Interviewer: The binder covers a largely hydrophobic helical surface near the N-terminus of a head-tail joining protein from Rhodomicrobium.

The target is: MWKGLLDDMTAAVRDTFGQAVTYTRAATGEVFDIVAPFDPAYASVEAGGSIPVTITRPVLDIRIADIGGHEPEQDDTALIGERLYRVIDAEASSSGMIKAHLRKV

The starting minibinder is: SFYLKYLKESKYSKYQADEPGKDLADLLKNLGALAIYISEGTVVLEMKYSKKMEKLFNKFAKLAKKSGFEAEILKLKDSIIIEIYEPPQ

In silico complex, binder last:
Amino acid sequence: MWKGLLDDMTAAVRDTFGQAVTYTRAATGEVFDIVAPFDPAYASVEAGGSIPVTITRPVLDIRIADIGGHEPEQDDTALIGERLYRVIDAEASSSGMIKAHLRKV
Amino acid sequence: SFYLKYLKESKYSKYQADEPGKDLADLLKNLGALAIYISEGTVVLEMKYSKKMEKLFNKFAKLAKKSGFEAEILKLKDSIIIEIYEPPQ
């Protein structure tokens, strides 16, 4: 009951703030139509030279179960809002969730 | 009479979530949550106000009531708060 409520609330966040994504596994060609939170301007600070540089990278927060139970892999693709992105890295997030770092193709 | 008042007066941690609520807390933090408290039977969330967030909090309230919890939403000038708690026995 309590855990089920929290899970339902989590799903409601994803439905309200998530974007439609067509996710394709490079290795198999499998396609998954999912809804996931997408941050097109995920900011990080990269140290380099004399002046720090803020770099933004798109990040998609993917539920592993939504893409067949396997983690995102490099070269998988995500079509979001008519823009195609490629997975370049994967970062553990929370239980069952992986942040896929993307690059615009 | 909201639980939020007591939590703010006790100066609890800005973000506090037991393990079942960690996924929810992570998502809300990424959306700019002002305060998160999630512990057995109690949820208190404060978010920056938007129509989209109000829509979400209304969904939270419906889900909570369907599960047998009480839910109250308070709109402030720049924020929106929801408190979910077990009904009195």

How do they meet?

Designer: The target presents W2, L5, L6, M9, V13 and F17. The binder covers them with two helices, including L24, L27, L56 and F60, and with strand residues such as I38 and V43. All structures and binding effects here are computed predictions, not laboratory measurements.

Interviewer: Does the N30I/E40K/V43I candidate hold onto the target as well as the start?

Designer: Yes, about as well, by prediction. Binder I43 reaches beyond target W2 to L6 and M9, and I30 finds target D39, Y42 and D61. Binder D23 loses its hydrogen bond to target S94, perhaps offsetting the added packing. The start remains the running best.

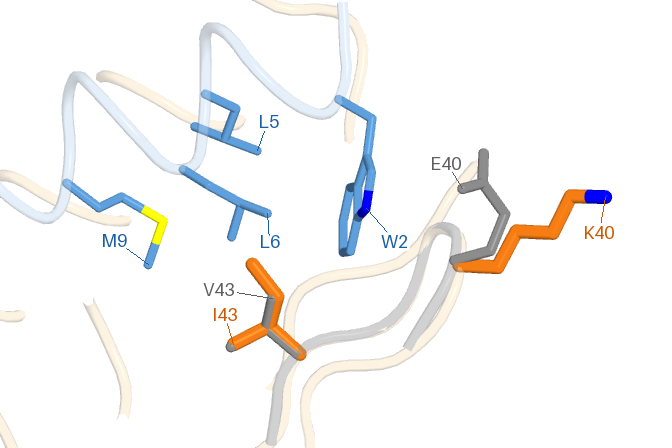
V43I/E40K near target W2, L5, L6 and M9, with old side chains gray, new ones orange and target residues blue. These views use one predicted model apiece and draw its polar contacts as dashes; the discussion ignores those that don't recur across predictions.

Interviewer: Does E40N/K52R bind more tightly than the running best?

Designer: No, predicted binding is about equal, so neither substitution stays. Binder R52 lies against target T16 and F17 as the similarly long lysine does, and position 40 still only grazes target W2.

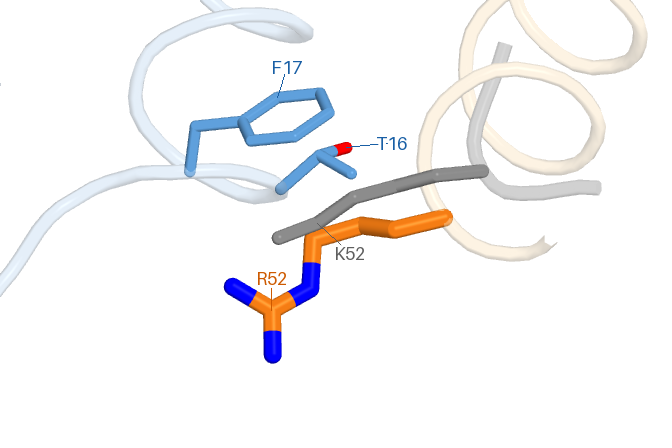
K52R beside target T16 and F17.

Interviewer: Quick check on I38R/E40A: gain, loss, or wash?

Designer: A predicted wash, and not kept. Arginine gives up most of binder I38's packing on target W2 and L6, while A40 makes a backbone hydrogen bond to that tryptophan. Other contacts come and go, possibly balancing out.

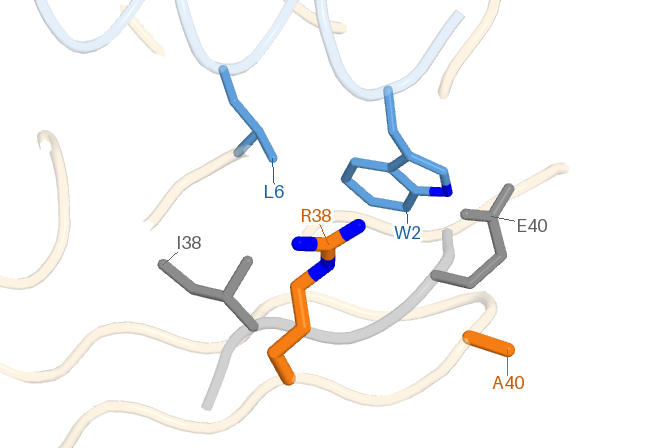
I38R/E40A beside target W2 and L6.

Interviewer: Does E40D/A64G hold on as well as before?

Designer: Yes, the modelled hold is similar, and the start stays. Glycine loses most of binder A64's contact with target L5, suggesting that methyl group contributes little. Binder position 40 remains peripheral.

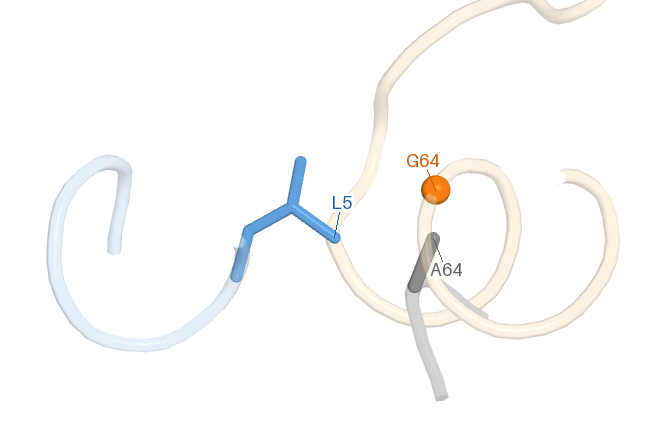
A64G beside target L5.

Interviewer: Is I38L/S39T any tighter?

Designer: No, about as tight in the prediction, so it is set aside. Binder L38 has no stable target contact, and T39, like serine, just brushes target W2. The packing from binder I38 looks dispensable.

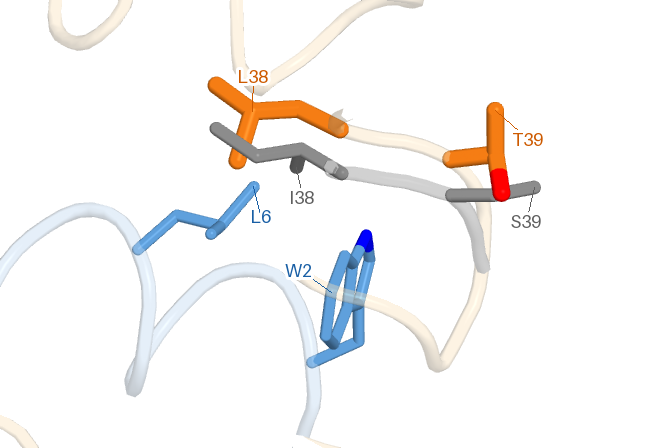
I38L/S39T near target W2 and L6.

Interviewer: P20Q/K59R: gain, loss, or wash?

Designer: A computed wash, leaving the start in place. Binder Q20 reaches target K3, and R59 trades a hydrogen bond to target T16 for packing on A12 and a salt bridge with D15. Salt bridges often add little where water competes, which may apply here.

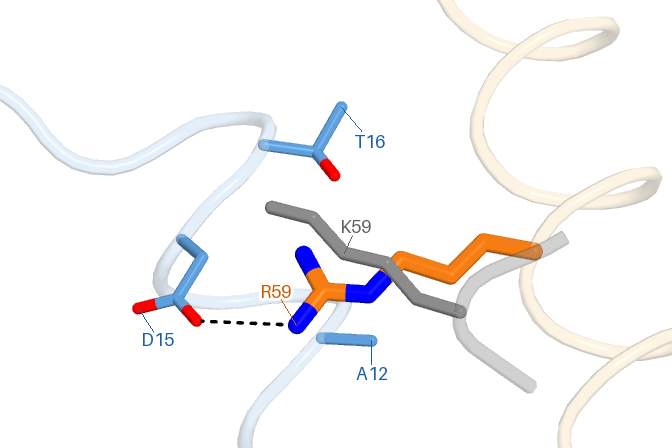
K59R with target A12, D15 and T16.

Interviewer: Does D23N/L24Y/I38V still hold onto the target as well?

Designer: Yes, and it is predicted to hold far better, becoming the running best. Where binder L24 packs against target M9, tyrosine spans W2, L6 and M9 and hydrogen-bonds to the backbone of W2 and L6. Binder N23 packs on target L6 and S94, with a backbone hydrogen bond to S94, while V38 makes no lasting contact. Binder D18 and P20 also engage the target's N-terminal tip. Tyrosine's ring and hydroxyl plausibly suit this mix of greasy side chains and available backbone, but no candidate isolates that substitution.

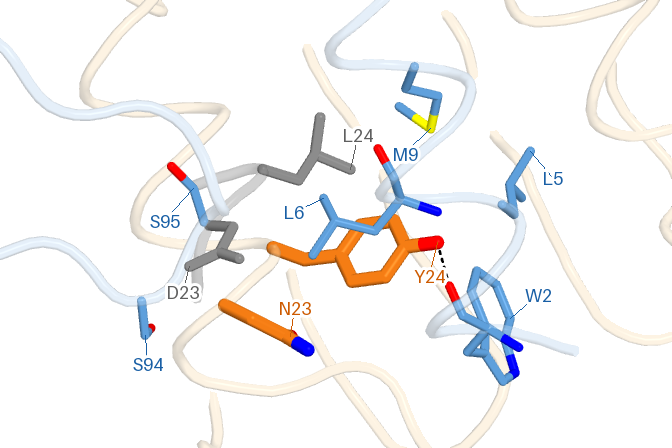
L24Y/D23N with target W2, L6, M9 and S94.

Interviewer: Does M53F/F60Y bind more tightly than this running best?

Designer: No, far less tightly by prediction, so it is dropped. Binder F53 still meets target F17, but Y60 loses target V13, and binder D18 loses contacts with target M1 and W2. A hydroxyl may be unwelcome in that hydrophobic patch, though extra bulk at 53 could also matter.

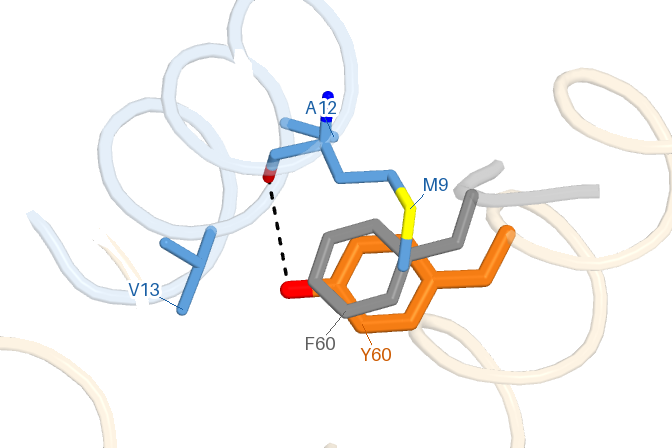
F60Y with target M9, A12 and V13.

Interviewer: Gain, loss, or wash for K22Y/L27I/L31V?

Designer: A large predicted loss. Binder L27 touches target L6, M9 and T10, whereas isoleucine keeps only T10. Binder position 31 switches from target V13 to F17, and Y22 finds no steady partner. Beta-branched residues may fit this helix poorly.

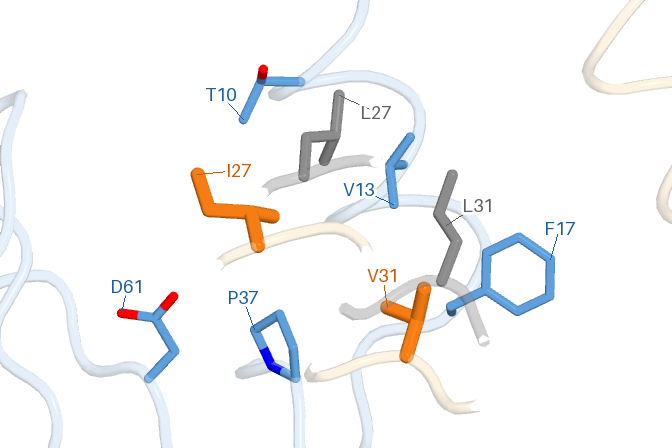
L27I/L31V near target T10, V13 and F17.

Interviewer: Does N23F/Y24E hold on as well as before?

Designer: No, it is expected to hold far less well. The pose shifts, binder F23 moves to target T10 and M97, and E24 only skims target L6 and T10. Charged glutamate can replace neither tyrosine's ring nor its hydrogen-bond donor, a likely part of the cost.

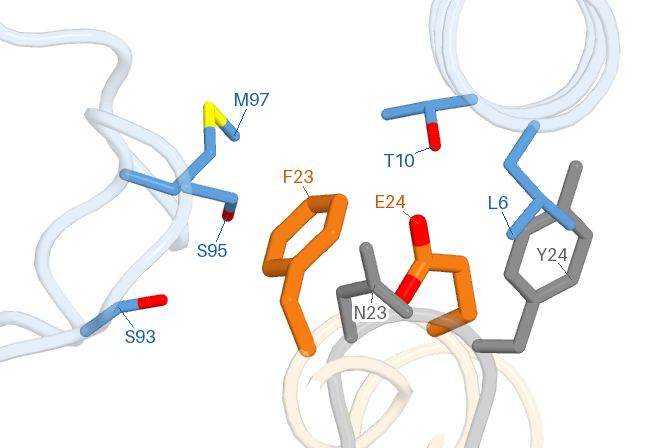
N23F/Y24E near target L6, T10 and M97.

Interviewer: Does E19D/D26E/E86D bind more tightly?

Designer: No, modelled binding is much weaker. Binder E26 adds a hydrogen bond to target S93, but D86 loses glutamate's hydrogen bond and packing with target W2, and D19 loses a marginal touch there. Binder D18's bond to that residue goes too. Charges are unchanged, so reach seems important.

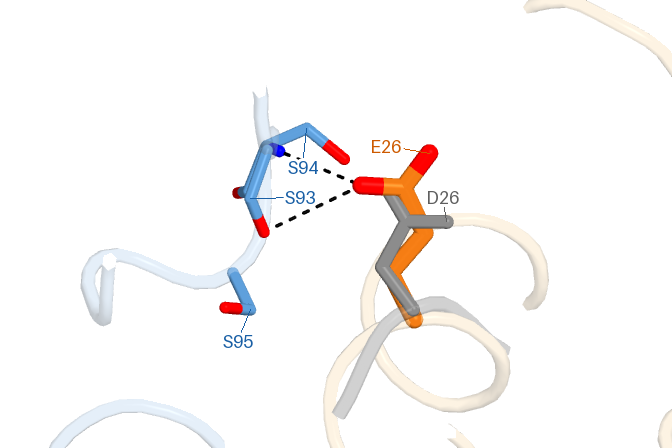
D26E beside target S93, S94 and S95.

Interviewer: Quick check on E19R/S67V: gain, loss, or wash?

Designer: A predicted gain, and both substitutions join the running best. Binder position 19 hardly touches target W2 before or after, and position 67 swaps a faint contact with target L5 for one with M1. The contacts don't explain the improvement.

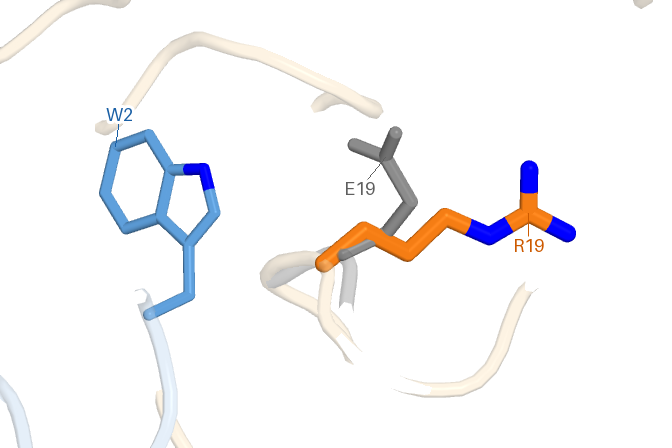
E19R near target W2.

Interviewer: Does R19I/L27Y/K59N hold on as well?

Designer: No, far less well in the prediction, with no reliable pose to inspect. Tyrosine might crowd binder L27's place against target L6, M9 and T10, and asparagine might fall short of target T16, which binder K59 hydrogen-bonds.

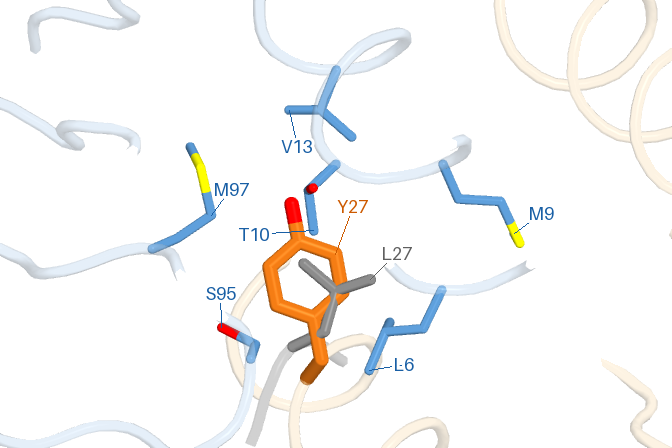
L27Y with target L6, M9, T10 and V13.

Interviewer: Is N30A/E40R/K59G tighter than the running best?

Designer: No, its computed binding is far weaker. Binder position 30 loses a hydrogen bond to target D61 and packing on K99, position 59 loses target A12 and T16, and the pose shifts. Binder R40 stays marginal, so the two truncations seem the likelier cause.

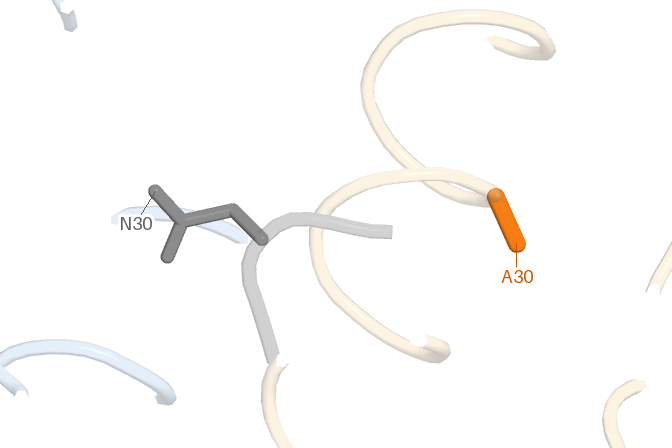
N30A, with no target residue close enough to draw.

Interviewer: L56V/L63A: gain, loss, or wash?

Designer: A large predicted loss, and the binder cannot be placed with confidence. In the running best, binder L56 covers target A12, V13, T16 and F17, and L63 covers target D8 and M9. Shrinking both probably leaves that surface underpacked.

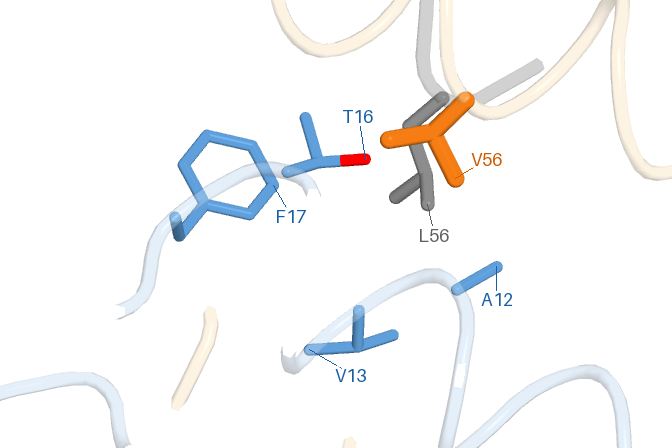
L56V, laid onto the earlier pose, with target A12, V13, T16 and F17.

Interviewer: Does K22Q/N23D/V67S keep its hold?

Designer: No, the predicted hold is much poorer. Binder Q22 and S67 make little contact, while D23 still meets target L6 and S94, but binder D18 lets go of target M1 and W2. Two substitutions undo parts of earlier gains, and their effects cannot be separated.

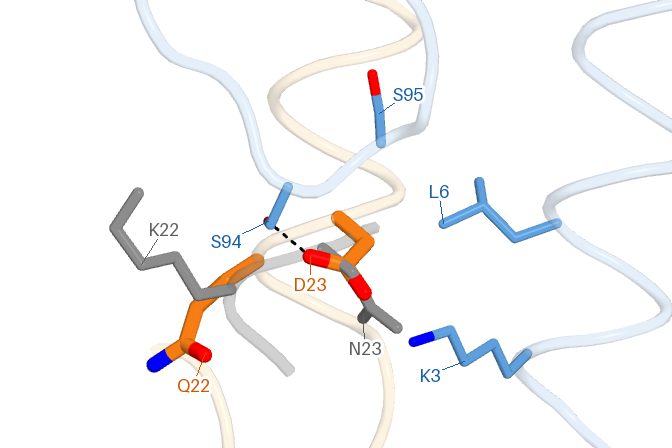
N23D/K22Q near target K3, L6, S94 and S95.

Interviewer: Does L56Y/V67A bind more tightly?

Designer: No, far less tightly by prediction, and no trustworthy pose emerges. Tyrosine may be too large for binder L56's place around target V13 and F17, just as valine may be too small, though each comes with another substitution.

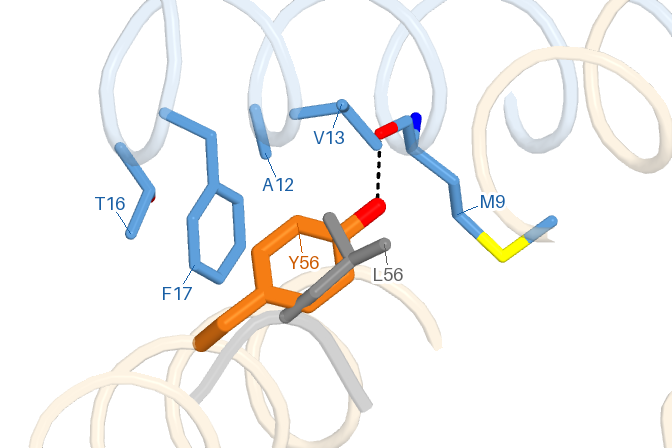
L56Y with target A12, V13, T16 and F17.

Interviewer: Which design is best overall?

Designer: The one carrying E19R/D23N/L24Y/I38V/S67V, predicted to bind far better than the start, with a confidently modelled interface.

Its sequence is: SFYLKYLKESKYSKYQADRPGKNYADLLKNLGALAIYVSEGTVVLEMKYSKKMEKLFNKFAKLAKKVGFEAEILKLKDSIIIEIYEPPQ

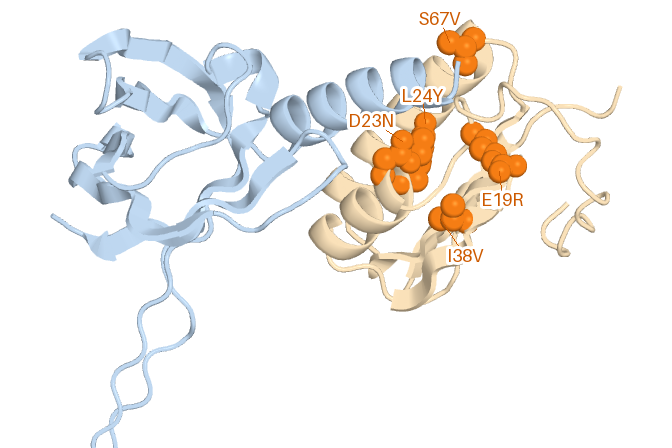
The final complex, with the target pale blue, the binder pale orange and side chains that differ from the start as orange spheres.

Interviewer: What does this target want from a binder?

Designer: The predictions favor closely fitted hydrophobic cover from target W2 to F17: on the binder, tyrosine at 24, leucines at 27, 31, 56 and 63, and phenylalanine at 60. Around that core they favor polar residues placed for hydrogen bonds, with binder D18 and E86 at target W2, N23 and D26 at target S94, N30 at target D61, and K59 at target T16. Binder R19 and V67 are favored as a pair, for unclear reasons, while 38 and 40 tolerate variety in the starting design.

Since substitutions come in groups, individual preferences are inferred. Still, the predictions argue against resizing or reshaping the binder's core leucines, putting charge at 24 or a hydroxyl at 60, and trimming its polar rim. They also favor keeping binder D18 on the target's N-terminal tip, a contact that many weaker candidates lose.